User: The target is a Shewanella protein containing a YchJ-like middle NTF2-like domain, and the binder is a 90-residue minibinder.

Target sequence: MPNNLKIVCPCGHKVQDPPLLYQACCERFHSNALKANSPEQLMRSRYAAFVLHLYDYLIATHHPEFLQGLTANTLAQSPETHWLSLEVMSSSSTDLDGKVEFQAWYKDDSGINAIHEISDFQCIGGQWLYTQGEQFDAIFPKRNQTCLCGSGKKFKQCCL

Starting design: MKIKITKKEAKEYIKELLKEIKKYKNDPEKRFEIGNEIAEFIEELEKLLEDDDEEYKEFIKEVIKELLYIHVYFTQGMYKSAINYAEELV

The two are predicted to dock like this:
């Protein structure tokens, strides 16, 4: 199947108007044309890979000592996740290590929840790799705050 | 010498795994250990697929699938999904 989808990139990085299409955004990392230059850029590209089911990219950008037996095949056999949006809350790095705090919103049979994580990253041989992270309860928007889906609508008028 | 597992034993493993997930989901070192343990158990179960009994092999494939789902949910940090799925199996 072609990965040349004419969609706004799933990574949620909206620094331009109009927002970048996938081909001009995360496809550059997924195709190995570029390497991510920061932990945040890597995190966003990995989220887009989860949305687009690019499991080889996820394995290749995960530090091998932290994989816990995951393979592209195990990811491909997993149930599909209904991803809603990525909310990057903070990031920091040195030349060799970094952290990104994010909430990756999803929906399942029990409703809306998030992976709320402070993820650790290491730069090895010029390549940023995800290692592991500490997880927290989801922090939901209040009713009158911007919705978690990225629509720009208030939460009470959208996903609440 | 491989020990065949029964349906009861598979359910008991999942019950104990569910207890560990609930207890340790916020403990990074324990999460890492649990993730590796699940992966190792799946590898041991895959050896049982060399059995001649087709009905037994289909049972083992189903157990492997169930554990793969729990493993991926858990390692992705989707603990509520892992718990809900495992609870329906036991």
């Amino acid at each position: 199947m072609p990965n040349n989808l004419k969609i706004v990139c799933p990574c949620g990085h909206k620094v331009q108007d109009p927002p970048l299409l996938y081909q001009a955004c995360c496809e550059r990392f997924h195709s190995n044309a570029l390497k991510a230059n920061s932990p945040e850029q890597l995190m966003r590209s990995r989220y887009a890979a989860f949305v687009l089911h690019l499991y080889d990219y996820l394995i290749a950008t995960h530090h091998p000592e932290f994989l816990q037996g995951l393979t592209a095949n195990t990811l491909a056999q997993s149930p599909e996740t209904h991803w809603l949006s990525l909310e990057v809350m903070s990031s920091s790095s040195t030349d060799l290590d970094g952290k990104v705090e994010f909430q990756a919103w999803y929906k399942d049979d029990s409703g809306i929840n998030a992976i709320h994580e402070i993820s650790d990253f290491q730069c090895i041989g010029g390549q940023w790799l995800y290692t592991q992270g500490e997880q927290f309860d989801a922090i939901f928007p209040k009713r009158n705050q911007t919705c978690l889906c990225g629509s720009g609508k208030k939460f009470k008028q959208c996903c609440l | 010498m491989k020990i065949k597992i029964t349906k009861k034993e598979a359910k008991e493993y999942i019950k104990e795994l569910l207890k560990e997930i609930k207890k340790y989901k916020n403990d990074p070192e324990k999460r890492f250990e649990i993730g590796n343990e699940i992966a190792e158990f799946i590898e041991e179960l895959e050896k049982l697929l060399e059995d001649d009994d087709e009905e037994y092999k289909e049972f083992i494939k189903e157990v492997i699938k169930e554990l793969l789902y729990i493993h991926v949910y858990f390692t992705q940090g989707m603990y509520k999904s892992a718990i809900n799925y495992a609870e329906e199996l036991v």

How does this design sit on the target?

Expert: All structures and binding outcomes here are computed, not measured. The binder's helix 3 lies along the target's stretch from Gln68 to Pro79. Its Leu68, Tyr69, Val72 and Tyr73 pack there, and its His71 hydrogen-bonds to the backbone of target Gln68. From helix 2, Phe32 and Asn36 also meet that glutamine, while Arg31 bonds to the backbone of target Gly133.

In the binder's loop after helix 3, Met78 rests against target Thr81, Tyr106 and Ile115. On helix 4, Tyr79 and Ser81 hydrogen-bond to target Gln135 and Asp108, respectively. Each candidate changes the binder and is compared with the baseline, the best design so far.

User: Is Leu68Arg likely to strengthen binding?

Expert: No, it is predicted to be about neutral. The leucine, on helix 3, packs against target Thr74 and Gln77, whereas arginine hydrogen-bonds to Gln77. The polar contact seems to make up for the lost packing and no more, so the baseline stands.

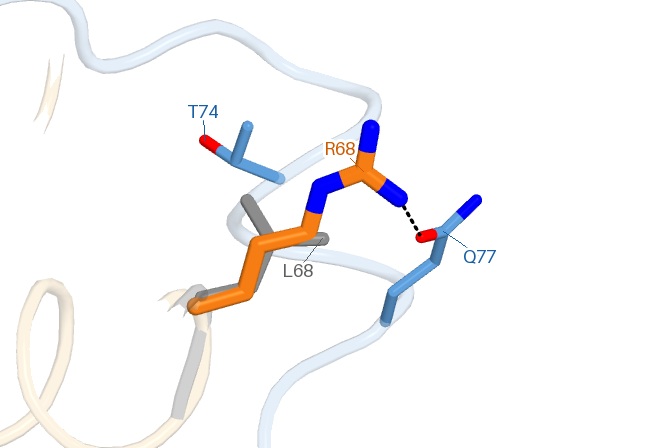
Leu68Arg beside target Thr74 and Gln77, with the old side chain gray, the new one orange and target residues blue. Throughout, dashed lines are the polar contacts of just the one model drawn; the text goes by what most predictions agree on, which may be fewer bonds.

User: In what direction, if any, would Leu68Ile move binding?

Expert: Upward, in the predictions. Isoleucine keeps the contacts with target Thr74 and Gln77, and binder Val72, a helical turn away, now packs against target Leu75. Branching closer to the backbone may let the two helical surfaces fit more snugly. This candidate becomes the baseline.

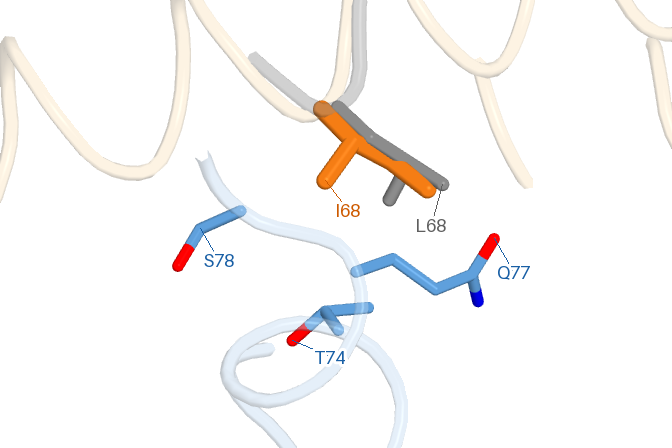
Leu68Ile with target Thr74, Gln77 and Ser78.

User: Is Ala39Gly/Lys80Arg deleterious to binding?

Expert: No, the pair is predicted to be advantageous, and both changes carry forward. On helix 2, Ala39 packs against target Gly69, while the glycine only grazes target Gln68. On helix 4, Lys80 hardly reaches target Asn113, but arginine forms a salt bridge with Asp108 and packs against Ser110 and Asn113. Binder Tyr79 also recovers its hydrogen bond to target Gln135. The salt bridge is a plausible contributor, but this candidate cannot separate the two changes.

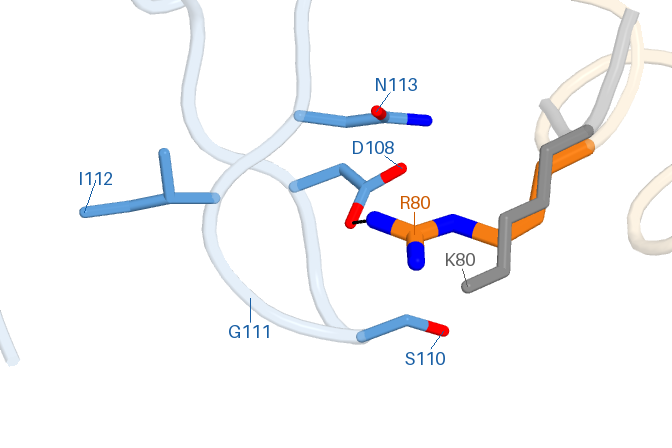
Lys80Arg with target Asp108, Ser110, Gly111, Ile112 and Asn113.

User: How does Arg80Tyr stack up against the baseline?

Expert: Behind it on predicted binding. Tyrosine makes no lasting contact with the target, so the salt bridge and packing disappear, and neighbouring binder Ser81 loses its hydrogen bond to target Asp108. An uncharged ring appears to be a poor substitute beside this acidic loop. Arg80 stays.

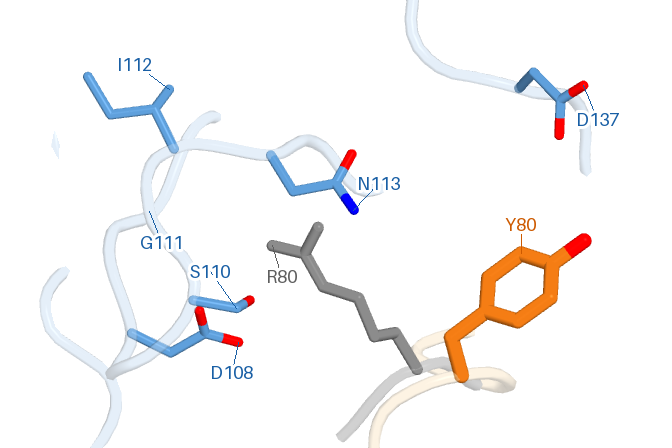
Arg80Tyr with target Asp108, Ser110, Gly111, Ile112, Asn113 and Asp137.

User: Is Gln76Ser likely to improve binding?

Expert: No, it is probably neutral. In this baseline, Gln76 at the end of helix 3 has a backbone hydrogen bond with target Gln135. The shorter serine only brushes target Ile115 and Gln135, which suggests that the bond contributes little. The change is not kept.

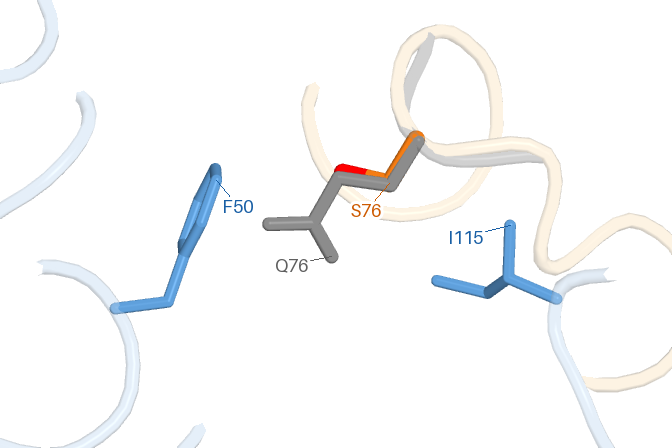
Gln76Ser with target Phe50 and Ile115.

User: Which way, if at all, would Met78Phe shift binding?

Expert: Sharply downward, according to the predictions. The loop methionine packs against target Tyr106 and Ile115. Phenylalanine keeps both and adds Thr81 and Trp83, while binder His71 and Gln76 pick up target Gly69 and Phe50, respectively. These extra contacts do not explain the loss. Possibly a rigid ring fits less comfortably here than a flexible chain. Met78 stays.

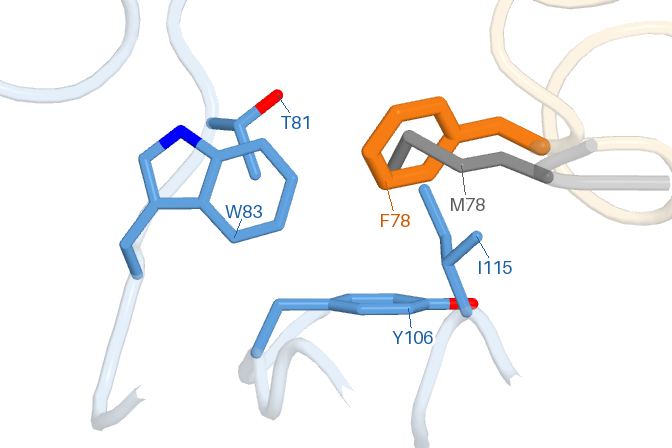
Met78Phe with target Thr81, Trp83, Tyr106 and Ile115.

User: Does Tyr79Asn harm binding?

Expert: No, it is predicted to help, and it becomes the baseline. At the start of helix 4, tyrosine packs against target Gln135 and hydrogen-bonds to it, while asparagine scarcely touches it. Elsewhere, binder Arg31 trades its bond to the target's Gly133 backbone for packing on Gln135. Binder Pro28 now meets target Glu134, and binder Gln76 meets target Phe50. Removing the bulky ring may let helix 2 settle against the target's strand.

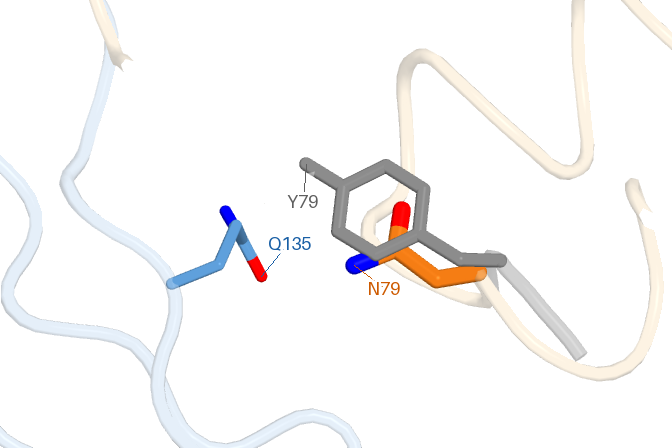
Tyr79Asn with target Gln135.

User: How does Ile42Leu compare with the baseline?

Expert: Roughly level in predicted binding. Neither side chain at this helix 2 position keeps in contact with the target, so exchanging one hydrophobic isomer for another probably leaves the interface undisturbed. Ile42 stays.

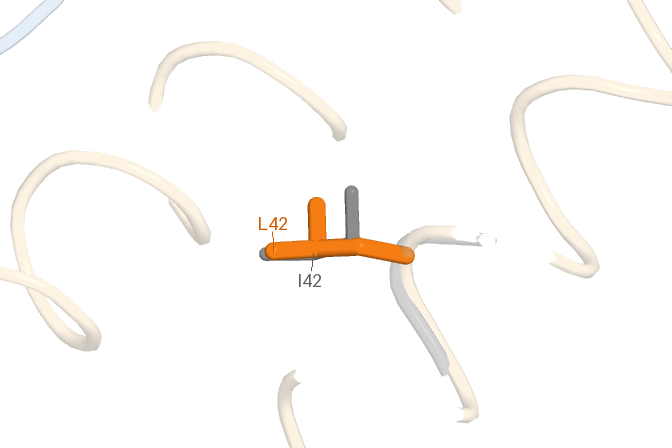
Ile42Leu, with no target residue close enough to be drawn.

User: Is Arg80Leu likely to strengthen binding?

Expert: No, it is predicted to weaken it greatly. By now the arginine hydrogen-bonds to the backbone of target Gly111, besides pairing with Asp108 and packing on Ser110 and Asn113. The leucine candidate has no reliable modelled placement, so its contacts are unknown. Leucine offers neither charge nor a side-chain hydrogen bond, and together with the tyrosine result this suggests that the loop needs arginine's polar tip. Arg80 is retained.

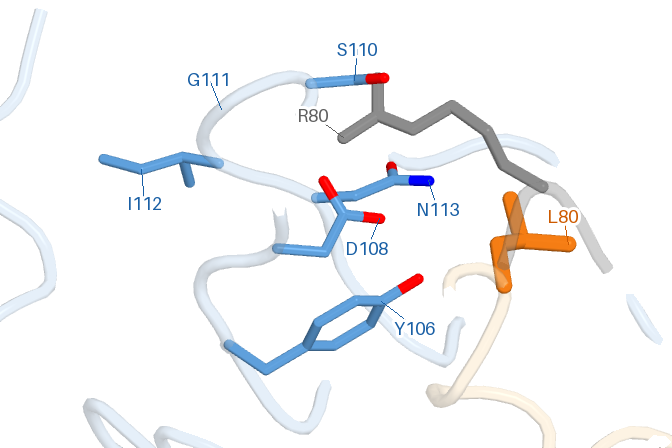
Arg80Leu laid onto the earlier design's pose, with target Tyr106, Asp108, Ser110, Gly111, Ile112 and Asn113.

User: In what direction, if any, would Thr75Val move binding?

Expert: Predicted binding stays about where it is. On helix 3, threonine lightly touches target Gln68 and Leu70. Valine, with a methyl in place of the hydroxyl, packs against both, but the added contact brings no clear benefit. Thr75 stays.

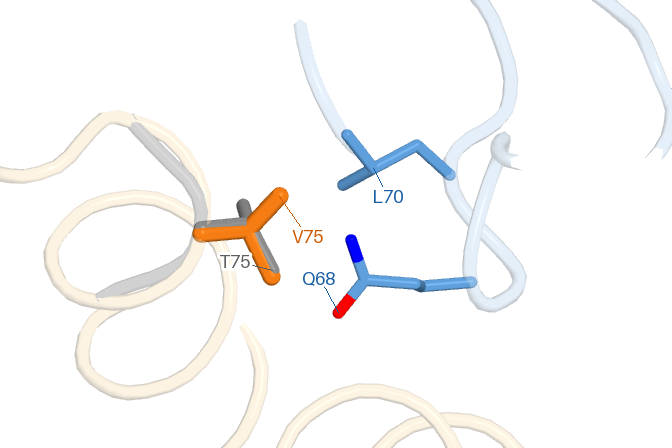
Thr75Val with target Gln68 and Leu70.

User: Is His71Ser/Ser81Gln deleterious to binding?

Expert: Yes, it is predicted to be severely so, and neither change is kept. In the baseline, His71 on helix 3 bonds to the backbone of target Gln68 and packs against Leu70, while Ser81 on helix 4 bonds to target Asp108. The candidate cannot be placed on the target with confidence. Serine may be too short for the first role and glutamine too long for the second, but either change or both could be responsible.

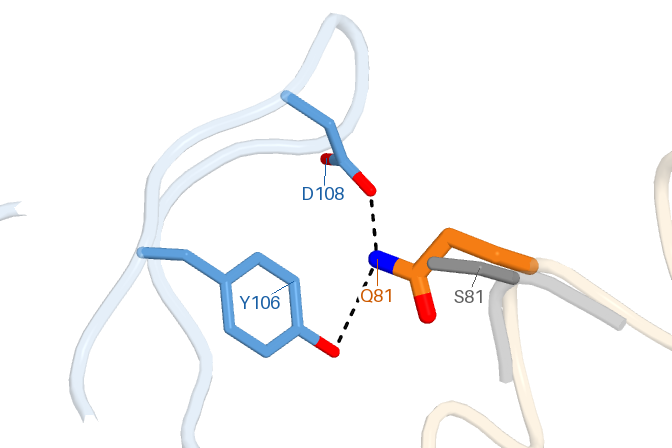
Ser81Gln with target Tyr106 and Asp108.

User: Where does Pro28Ser stand against the baseline?

Expert: About even, the predictions say. The helix 2 proline packs against target Glu134, whereas serine only skims Gly133 and Glu134. That packing therefore seems dispensable, though nothing is gained by removing it. Pro28 remains.

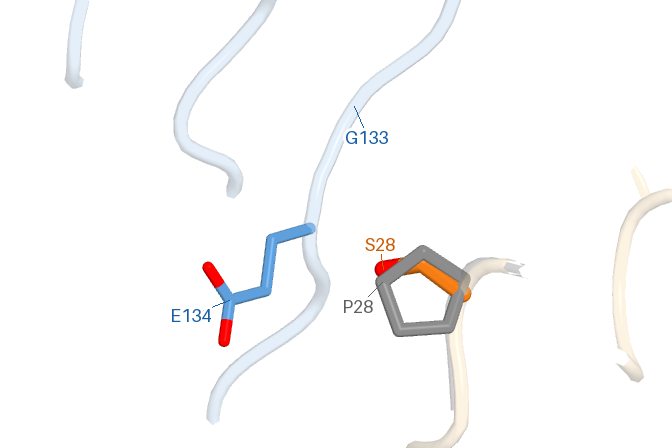
Pro28Ser with target Gly133 and Glu134.

User: Is Gln76Lys likely to tighten binding?

Expert: No, it is probably neutral. Glutamine here packs against target Phe50, and lysine keeps that contact while adding a hydrogen bond to target Thr81. The new bond may only repay the cost of taking a charged group partly out of water. As with serine, the position looks tolerant, and Gln76 stays.

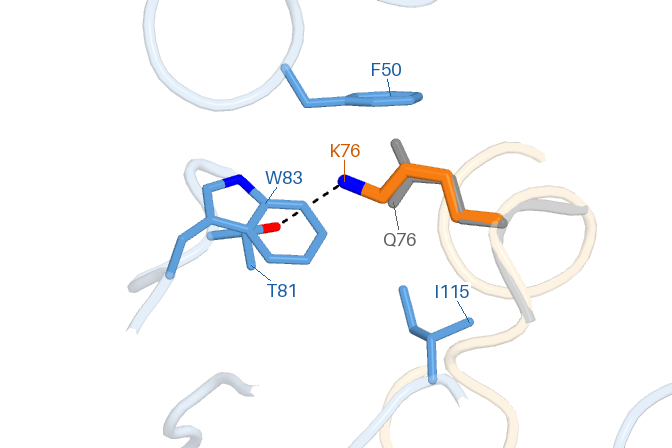
Gln76Lys with target Phe50, Thr81, Trp83 and Ile115.

User: Which way, if either, would Tyr69Trp push binding?

Expert: Neither way to any clear degree, as modelled. The helix 3 tyrosine packs against target Ser78 and Pro79. Tryptophan keeps the proline contact and exchanges the serine contact for a hydrogen bond to the backbone of target Gln77. Aromatic rings often sit well against proline, and either seems adequate here. Tyr69 stays.

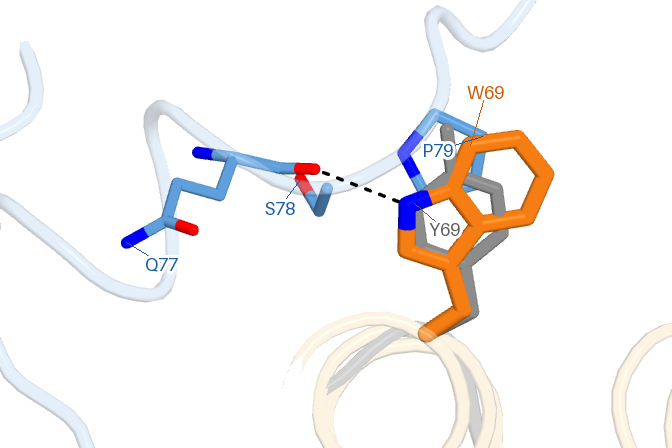
Tyr69Trp with target Gln77, Ser78 and Pro79.

User: Is Ile68Lys detrimental to binding?

Expert: Yes, it is predicted to weaken it, so Ile68 stays. Isoleucine packs against target Thr74 and Gln77. Lysine still touches Thr74 but hydrogen-bonds to Gln77 instead of packing on it. Since arginine makes a similar bond and only matches leucine, this site seems to reward isoleucine's compact shape more than a polar contact.

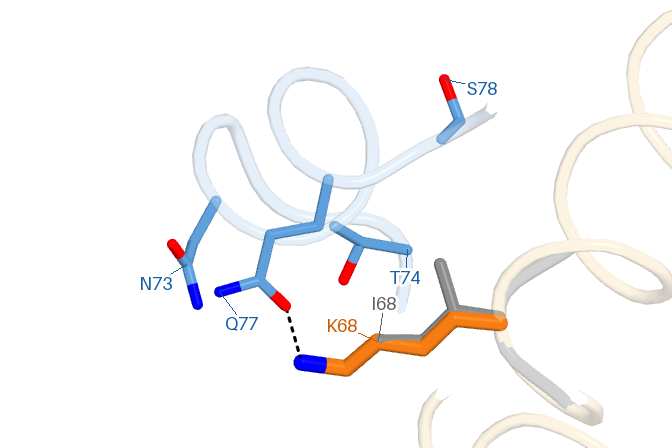
Ile68Lys with target Asn73, Thr74, Gln77 and Ser78.

User: Which design comes out best overall?

Expert: The one carrying Ala39Gly/Leu68Ile/Tyr79Asn/Lys80Arg. It is predicted to bind far better than the starting design, and its interface is modelled with confidence.

Final design: MKIKITKKEAKEYIKELLKEIKKYKNDPEKRFEIGNEIGEFIEELEKLLEDDDEEYKEFIKEVIKELIYIHVYFTQGMNRSAINYAEELV

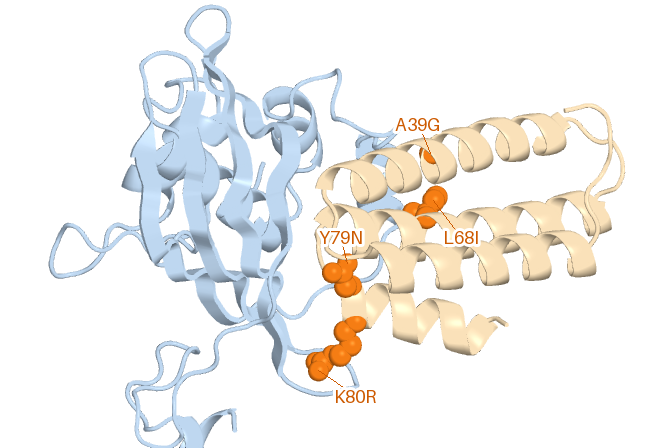
The final complex, with the target pale blue, the binder pale orange and side chains that differ from the start shown as orange spheres.

User: What does this target want from a binder?

Expert: The predictions favor close packing along helix 3, combined with polar contacts from helix 4. On the binder's helix 3, that means isoleucine at 68 against target Thr74 and Gln77, Val72 against target Leu75 and Ser78, and aromatic rings at 69 and 73 against target Pro79. On helix 4, it means arginine at 80 facing target Asp108, with binder Ser81 and Asn84 hydrogen-bonding to target Asp108 and Ser110, respectively.

Between these regions, the predictions favor flexible methionine at 78 against target Tyr106 and Ile115, and asparagine over tyrosine at 79. Binder Phe32, Asn36 and His71 hold the target around Gln68, though none is changed alone, and the effect of Gly39 is likewise not isolated. Binder positions 28, 42, 69, 75 and 76 tolerate the substitutions tried.

The changes to avoid are tyrosine or leucine at 80, phenylalanine at 78, lysine at 68, and the His71Ser/Ser81Gln pair. An added contact is not enough to raise predicted binding here, and the side chain's shape and charge appear to matter more.